Side-chain preferences of a minibinder against a chemotaxis protein

The target is a chemotaxis protein from Betaproteobacteria, or possibly one domain of it: MTIQQTTPHLGLPLPHPDNSLEDDVPRIRAALAALDRKVEALDTLLHSDDLTLDTVQELVGAVKAARSDIGALNTLVAGQLAANSAAINTQLSSQDQRVAAQLTAISSLLYAGL

The starting design is a minibinder of 68 residues: SNESRMLKREARQGERNMDSVLDLADRKVEKIAESGKASDEDIAEARREIRETRADAREVFQNIIDLA

Computed backbone of the complex, before any changes:
Amino acid sequence: MTIQQTTPHLGLPLPHPDNSLEDDVPRIRAALAALDRKVEALDTLLHSDDLTLDTVQELVGAVKAARSDIGALNTLVAGQLAANSAAINTQLSSQDQRVAAQLTAISSLLYAGL
Amino acid sequence: SNESRMLKREARQGERNMDSVLDLADRKVEKIAESGKASDEDIAEARREIRETRADAREVFQNIIDLA
């Protein structure tokens, strides 16, 4: 089951921690594409020759809006990274326990064969 | 996987594009500062916001690369 959320200002697709990683790769790629469109829009604004008194405030406003959406996306992406790391560590610990149990079992059989 | 390699490549390109646009923003802010049309406080705020946005953008692109 896929859960979809978007950013409040730019409508960027957000990964959700309950989604599987397979479902989140296309959403992360879509979020990158949306950020790329935002970068293109900023580039267009910044090529304007308008140097009026409002230009700095407009620039700061646009940068702040993009920063807010970047921050929201980063929080969800960083959360997914932490979840993936924890899951990998749990799997590695479980594999170590299984290997240790197998070695103990093999050692016990060899010992009994004496 | 092919999708993981494509995602990493896309994230690195996105980071370079964002840095380039923010470099342009820095140059625009410096032109406005030289014109004398904006207060020192507004210029300082613009410089700070660009710097912090660059840092946040680099973090999100790196996190996407690490996830892929």

The site runs along two helical stretches of the target and the loop between them. Much of it is hydrophobic, including target I28, L32, V39, L46, V63 and I70, with the charged R29, D36, K64 and R67 and the polar N74 alongside. The binder lays two helices against this surface.

All structures and effects described here come from modelling, and none has been checked by experiment. Each round mutates the current lead, the best binder so far, and is judged against it.

Round 1 makes V21F and E52L. In the binder's first helix, V21 touches target V39, L42 and D43; in the second, E52 forms a salt bridge with target R67. The pair is predicted to improve binding and is carried forward. F21 also reaches target L46, while L52 rests against R67 without the salt bridge. The ring probably fills the hydrophobic patch more fully, but the two contributions cannot be separated.

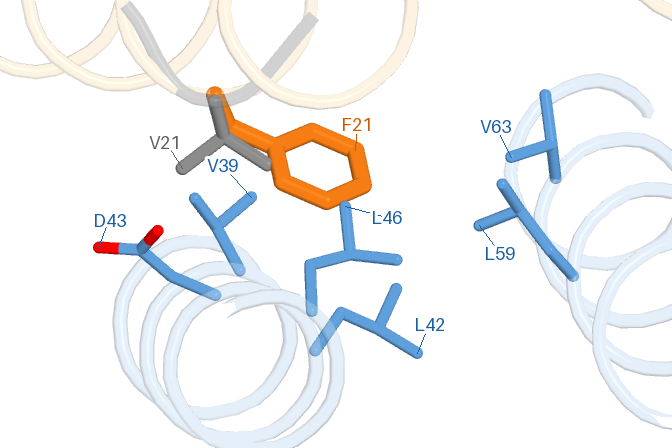
V21F beside target V39, L42, L46 and V63, with the old side chain gray, the new one orange and target residues blue. Each close-up shows one of several predicted models, with close polar atoms joined by dashes; only those that persist from model to model count as bonds in the text.

Round 2 combines K37G and F61Y. Binder K37, in the loop, has no lasting target contact, and F61, in the second helix, lies against target L32 and L35. The variant ranks about the same, so the current lead stays. Y61 touches both leucines, suggesting that either ring serves.

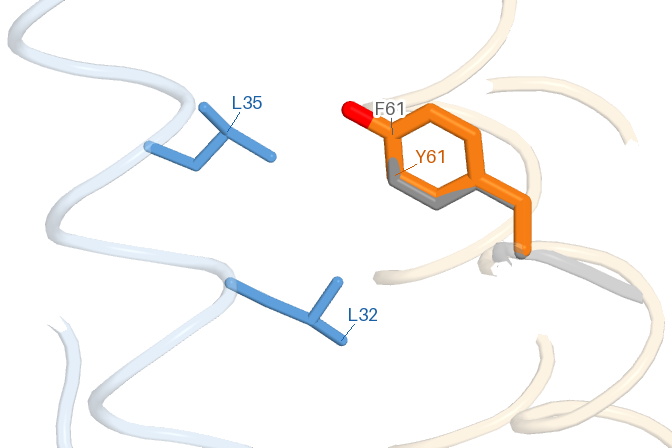
F61Y with target L32 and L35.

Round 3 pairs the same loop mutation, K37G, with V60A. Binder V60 meets target I70, L73 and N74. The combination is predicted to be neutral and is not kept. Alanine retains only N74. New contacts elsewhere, including a hydrogen bond from binder D42 to target Q57, may offset the lost packing.

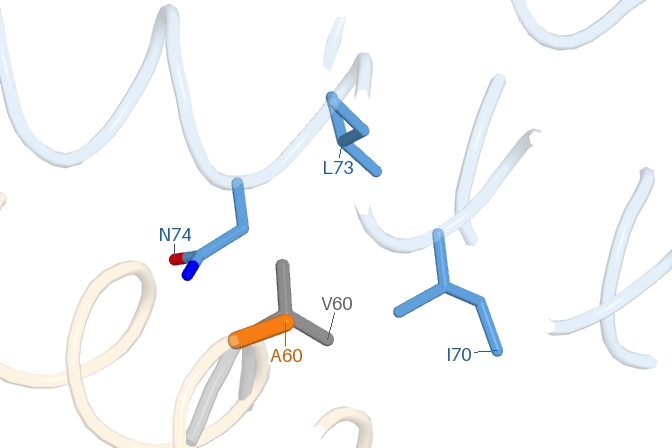
V60A with target I70, L73 and N74.

Round 4 makes F61Y alone, at the ring facing target L32 and L35. Predicted binding is essentially unchanged, and phenylalanine stays. This time tyrosine touches only L32, and its hydroxyl seems to offer nothing to this nonpolar patch.

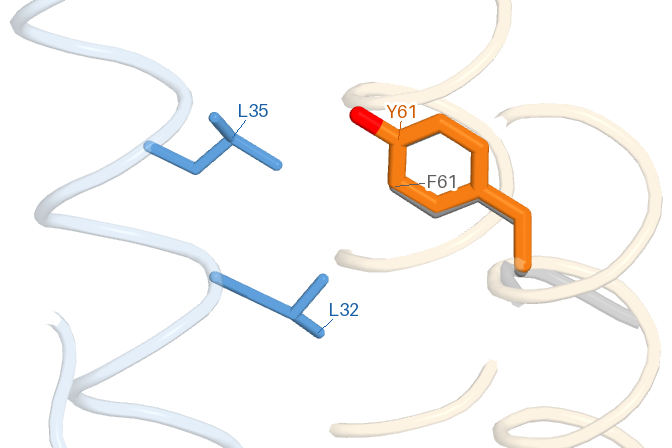
F61Y beside target L32 and L35.

Round 5 introduces E45L in the second helix, where the glutamate touches target V60 and forms a salt bridge with target K64. The design ranks better and becomes the current lead. Leucine keeps the V60 contact and gains no new partner. A plausible reason is that a nonpolar side chain suits the valine better, while a salt bridge in water often barely repays the cost of desolvating its charges.

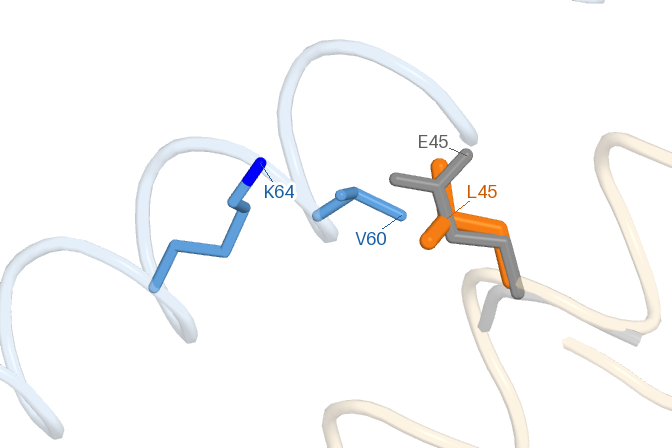
E45L with target V60 and K64.

Round 6 makes N63I and D66H near the binder's C terminus. N63 hydrogen-bonds to target N74, and D66 lies against target L81. Predicted binding is much weaker, and both are dropped. I63 touches target V77 and A78 but cannot make the hydrogen bond, while H66 still meets L81. The lost polar contact may matter, though the histidine could share the blame.

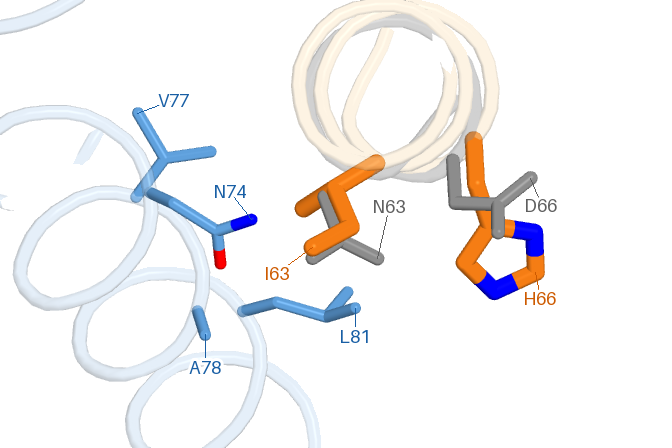
N63I and D66H with target N74, V77, A78 and L81.

Round 7 tries N63Q and L67P. Binder N63 bonds to target N74, and L67 touches target L21 and Q80. This variant ranks far worse. Q63 preserves hydrogen bonding to N74, but P67 loses the leucine's partners and only grazes target L81. Proline, which lacks a backbone NH, probably disturbs the helix end as well, although its effect is not isolated.

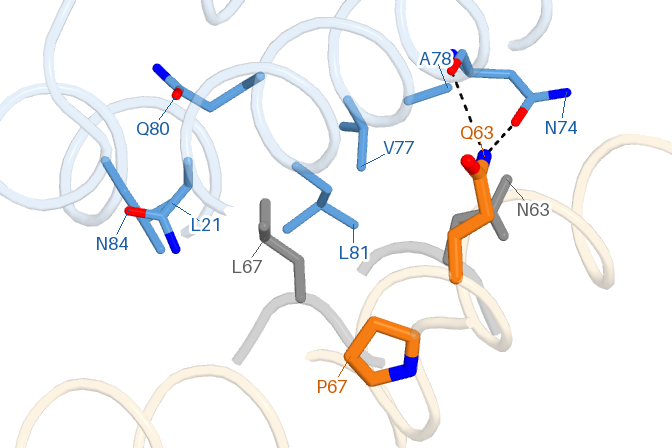
N63Q and L67P with target L21, N74, A78, Q80 and L81.

Round 8 changes the first helix with E10Q and K28E. E10 forms a salt bridge with target R29; K28 touches target L46 and hydrogen-bonds to S48 and the backbone of D50. Together the mutations are predicted to be beneficial, and both enter the current lead. Q10 hydrogen-bonds to the side chain and backbone of R29 and reaches target L32. E28 gives up the lysine's bonds and lies against target L51. Glutamine's ability to both donate and accept hydrogen bonds may help, but either mutation could be responsible.

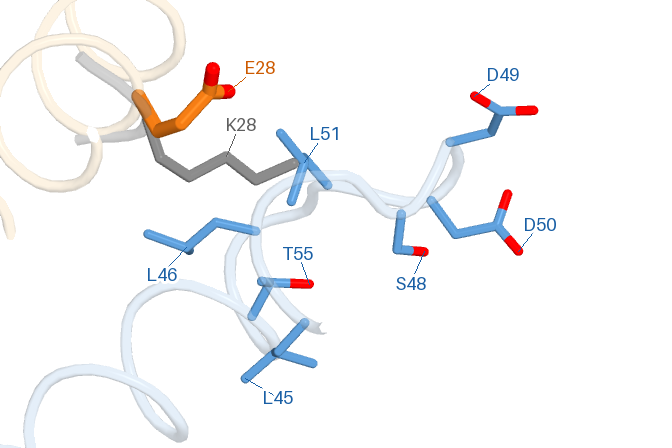
K28E with target L46, S48, D50 and L51.

Round 9 makes M6E and L7I near the binder's N terminus. M6 rests against target R29, and L7 against target V25, I28 and R29. The pair is predicted to impair binding greatly. E6 hardly reaches R29 despite its opposite charge, I7 loses I28, and binder Q10 loses its bond to the R29 backbone. This end appears to depend on nonpolar side chains of a particular shape.

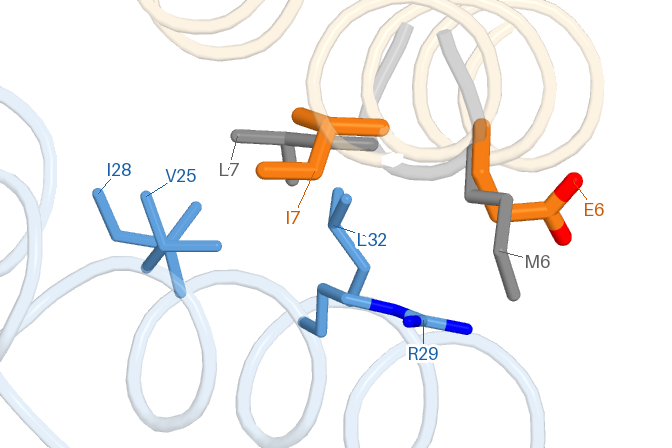
M6E and L7I with target V25, I28, R29 and L32.

Round 10 brings E59S and V60H. Binder E59 hydrogen-bonds to target N74, and binder V60 sits against target I70, L73 and N74. The design ranks far worse. Serine makes no lasting contact, while histidine trades L73 for target G71 and bonds to N74. Since alanine is tolerated at position 60 in round 3, the bulky, polar histidine or the loss of E59 is a likelier cause than the missing L73 contact.

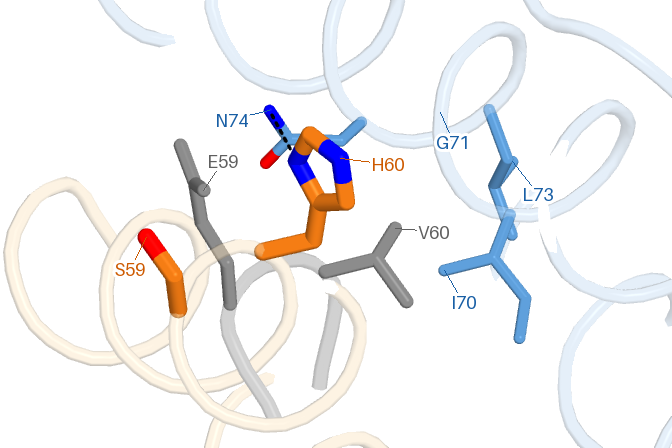
E59S and V60H with target I70, G71, L73 and N74.

Round 11 combines A38E and L52F. In the binder's loop, A38 brushes target L53, while binder L52 lies along target R67. The combination is predicted to be strongly deleterious. E38 meets target V56 and F52 stays on R67, but binder D56 loses its packing against R67 and binder E59 its hydrogen bond to target N74. The ring may unsettle its neighbours, or the new charge may suit the valine poorly.

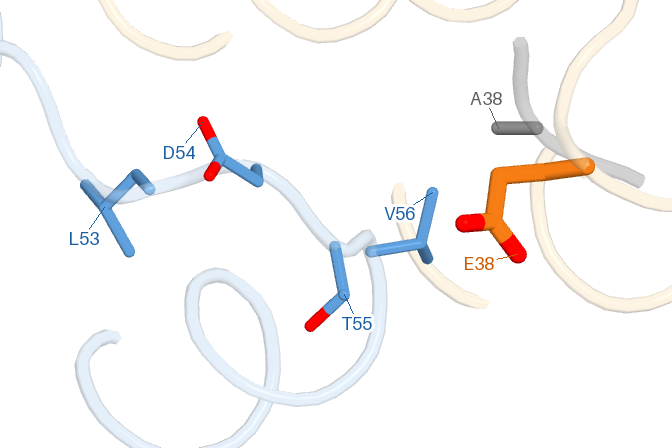
A38E with target L53, D54, T55 and V56.

Round 12 makes F21W. In the current lead, F21 touches target V39, L42, D43, L46, L59 and V63, spanning both helical stretches. Predicted binding is far weaker. Tryptophan keeps only V39, L42 and V63, so the larger indole probably cannot settle into the space that phenylalanine fills.

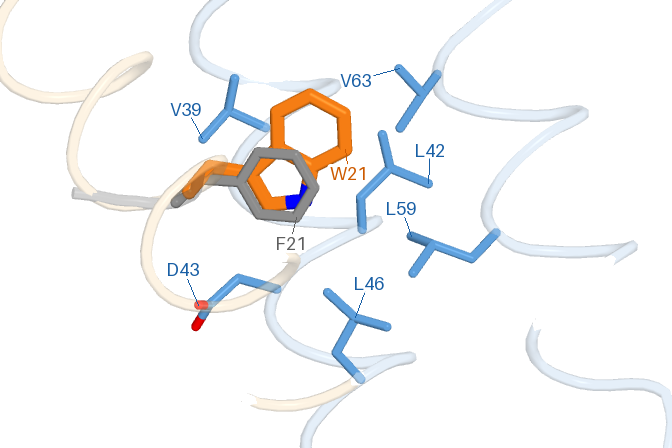
F21W with target V39, L42, D43, L46, L59 and V63.

Round 13 introduces L7D, replacing the leucine that meets target V25, I28 and R29. This mutation is predicted to impair binding severely. Aspartate loses V25 and I28 and only skims R29. A nearby positive charge apparently cannot make up for the lost hydrophobic contact.

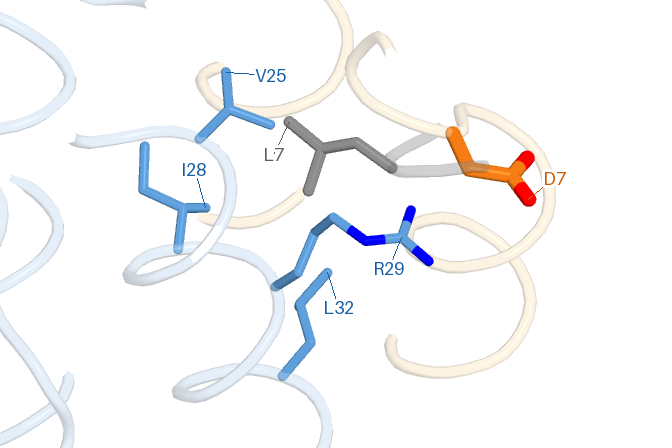
L7D with target V25, I28, R29 and L32.

Round 14 tries A25V in the first helix, where alanine lightly contacts target L46 and L59. The mutation is predicted to be neutral, and alanine stays. Valine merely brushes L46, so its extra bulk seems to add little useful packing.

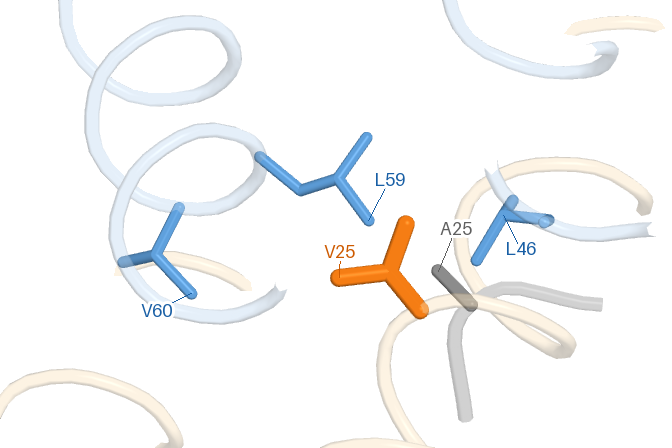
A25V with target L46, L59 and V60.

Round 15 makes N17D, also in the first helix. N17 has only marginal contact with target D36 and V39. The variant ranks far worse. The new carboxylate sits close to that of D36, and since side-chain size hardly changes, charge repulsion is the likely cause. Even a lightly engaged position can be sensitive to charge.

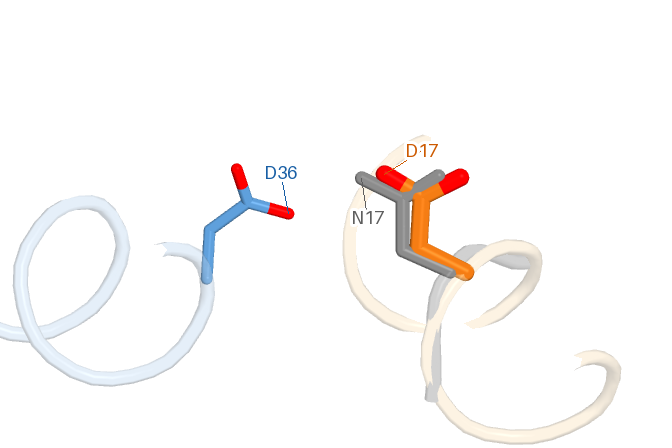
N17D with target D36.

Round 16 pairs L7V with N17Y. Binder L7 covers target V25, I28 and R29, and N17 sits at the edge of target D36 and V39. Predicted binding is much weaker. The binder cannot be placed reliably on the target, so there are no new contacts to interpret.

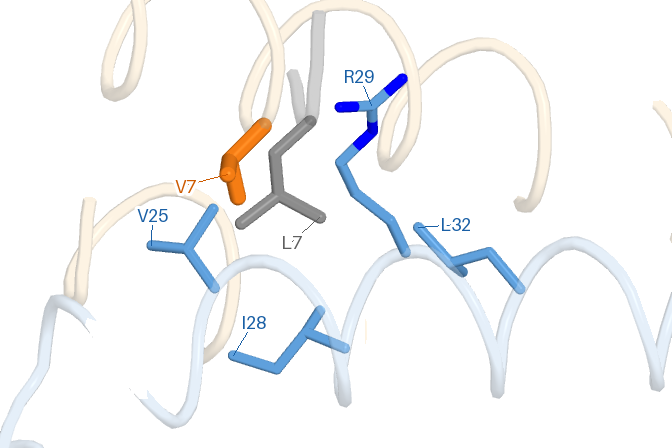
L7V with target V25, I28, R29 and L32.

Round 17 makes K37E in the binder's loop, where lysine now grazes target L53. The design ranks worse, and the current lead stays. Glutamate has no lasting target contact. Losing so faint a contact hardly explains the result, especially as glycine is tolerated here in earlier rounds; the negative charge may be unfavourable.

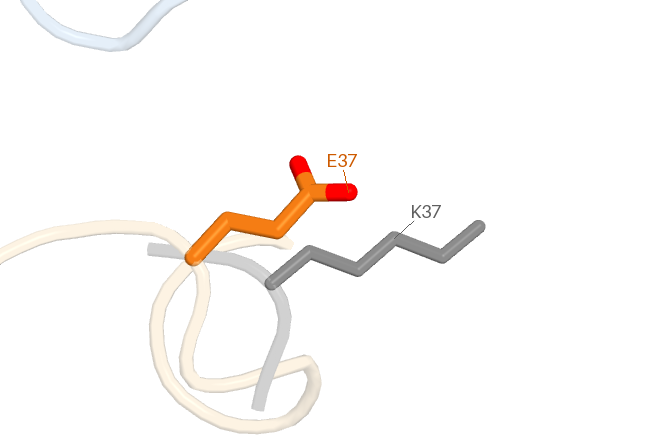
K37E, with no target residue near enough to be drawn.

The best design overall is the one from round 8, which carries E10Q, V21F, K28E, E45L and E52L. It ranks far better than the start, and its interface is predicted with confidence.

Its sequence is: SNESRMLKRQARQGERNMDSFLDLADREVEKIAESGKASDEDIALARREIRLTRADAREVFQNIIDLA

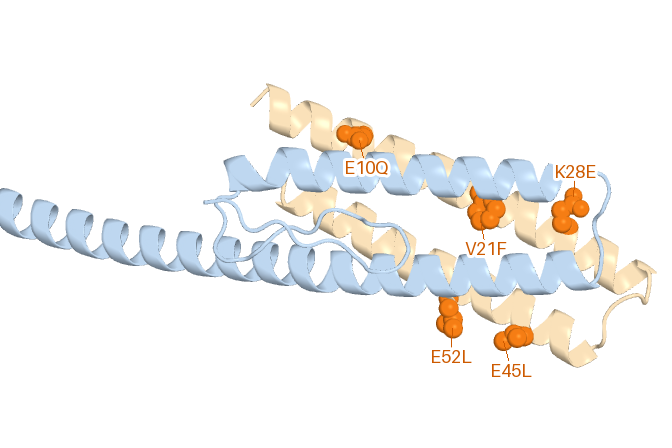
The whole final complex, with the target pale blue, the binder pale orange and the mutated side chains as orange spheres.

For this target, the predictions favor a long hydrophobic face with closely fitted side chains. On the binder's first helix, that means leucine at 7 against target V25 and I28, with methionine beside it at 6, and phenylalanine at 21 between target V39, L46 and V63. On the second, they favor leucine over glutamate at 45 against target V60, accept phenylalanine or tyrosine at 61, and retain the nonpolar contacts of binder V60, I64 and L67.

The favored polar contacts join binder Q10 to target R29, binder E49 and D56 to target R67, and binder E59 and N63 to target N74. Binder Q10, E28 and L52 are supported only as members of paired mutations.

The clearest things to avoid in the binder are aspartate at 7 or 17 and tryptophan at 21, followed by glutamate at 37. Isoleucine or valine at 7, histidine at 60 and proline at 67 are suspect, as are the pairs N63I with D66H and A38E with L52F, though the predictions disfavor these only in combination.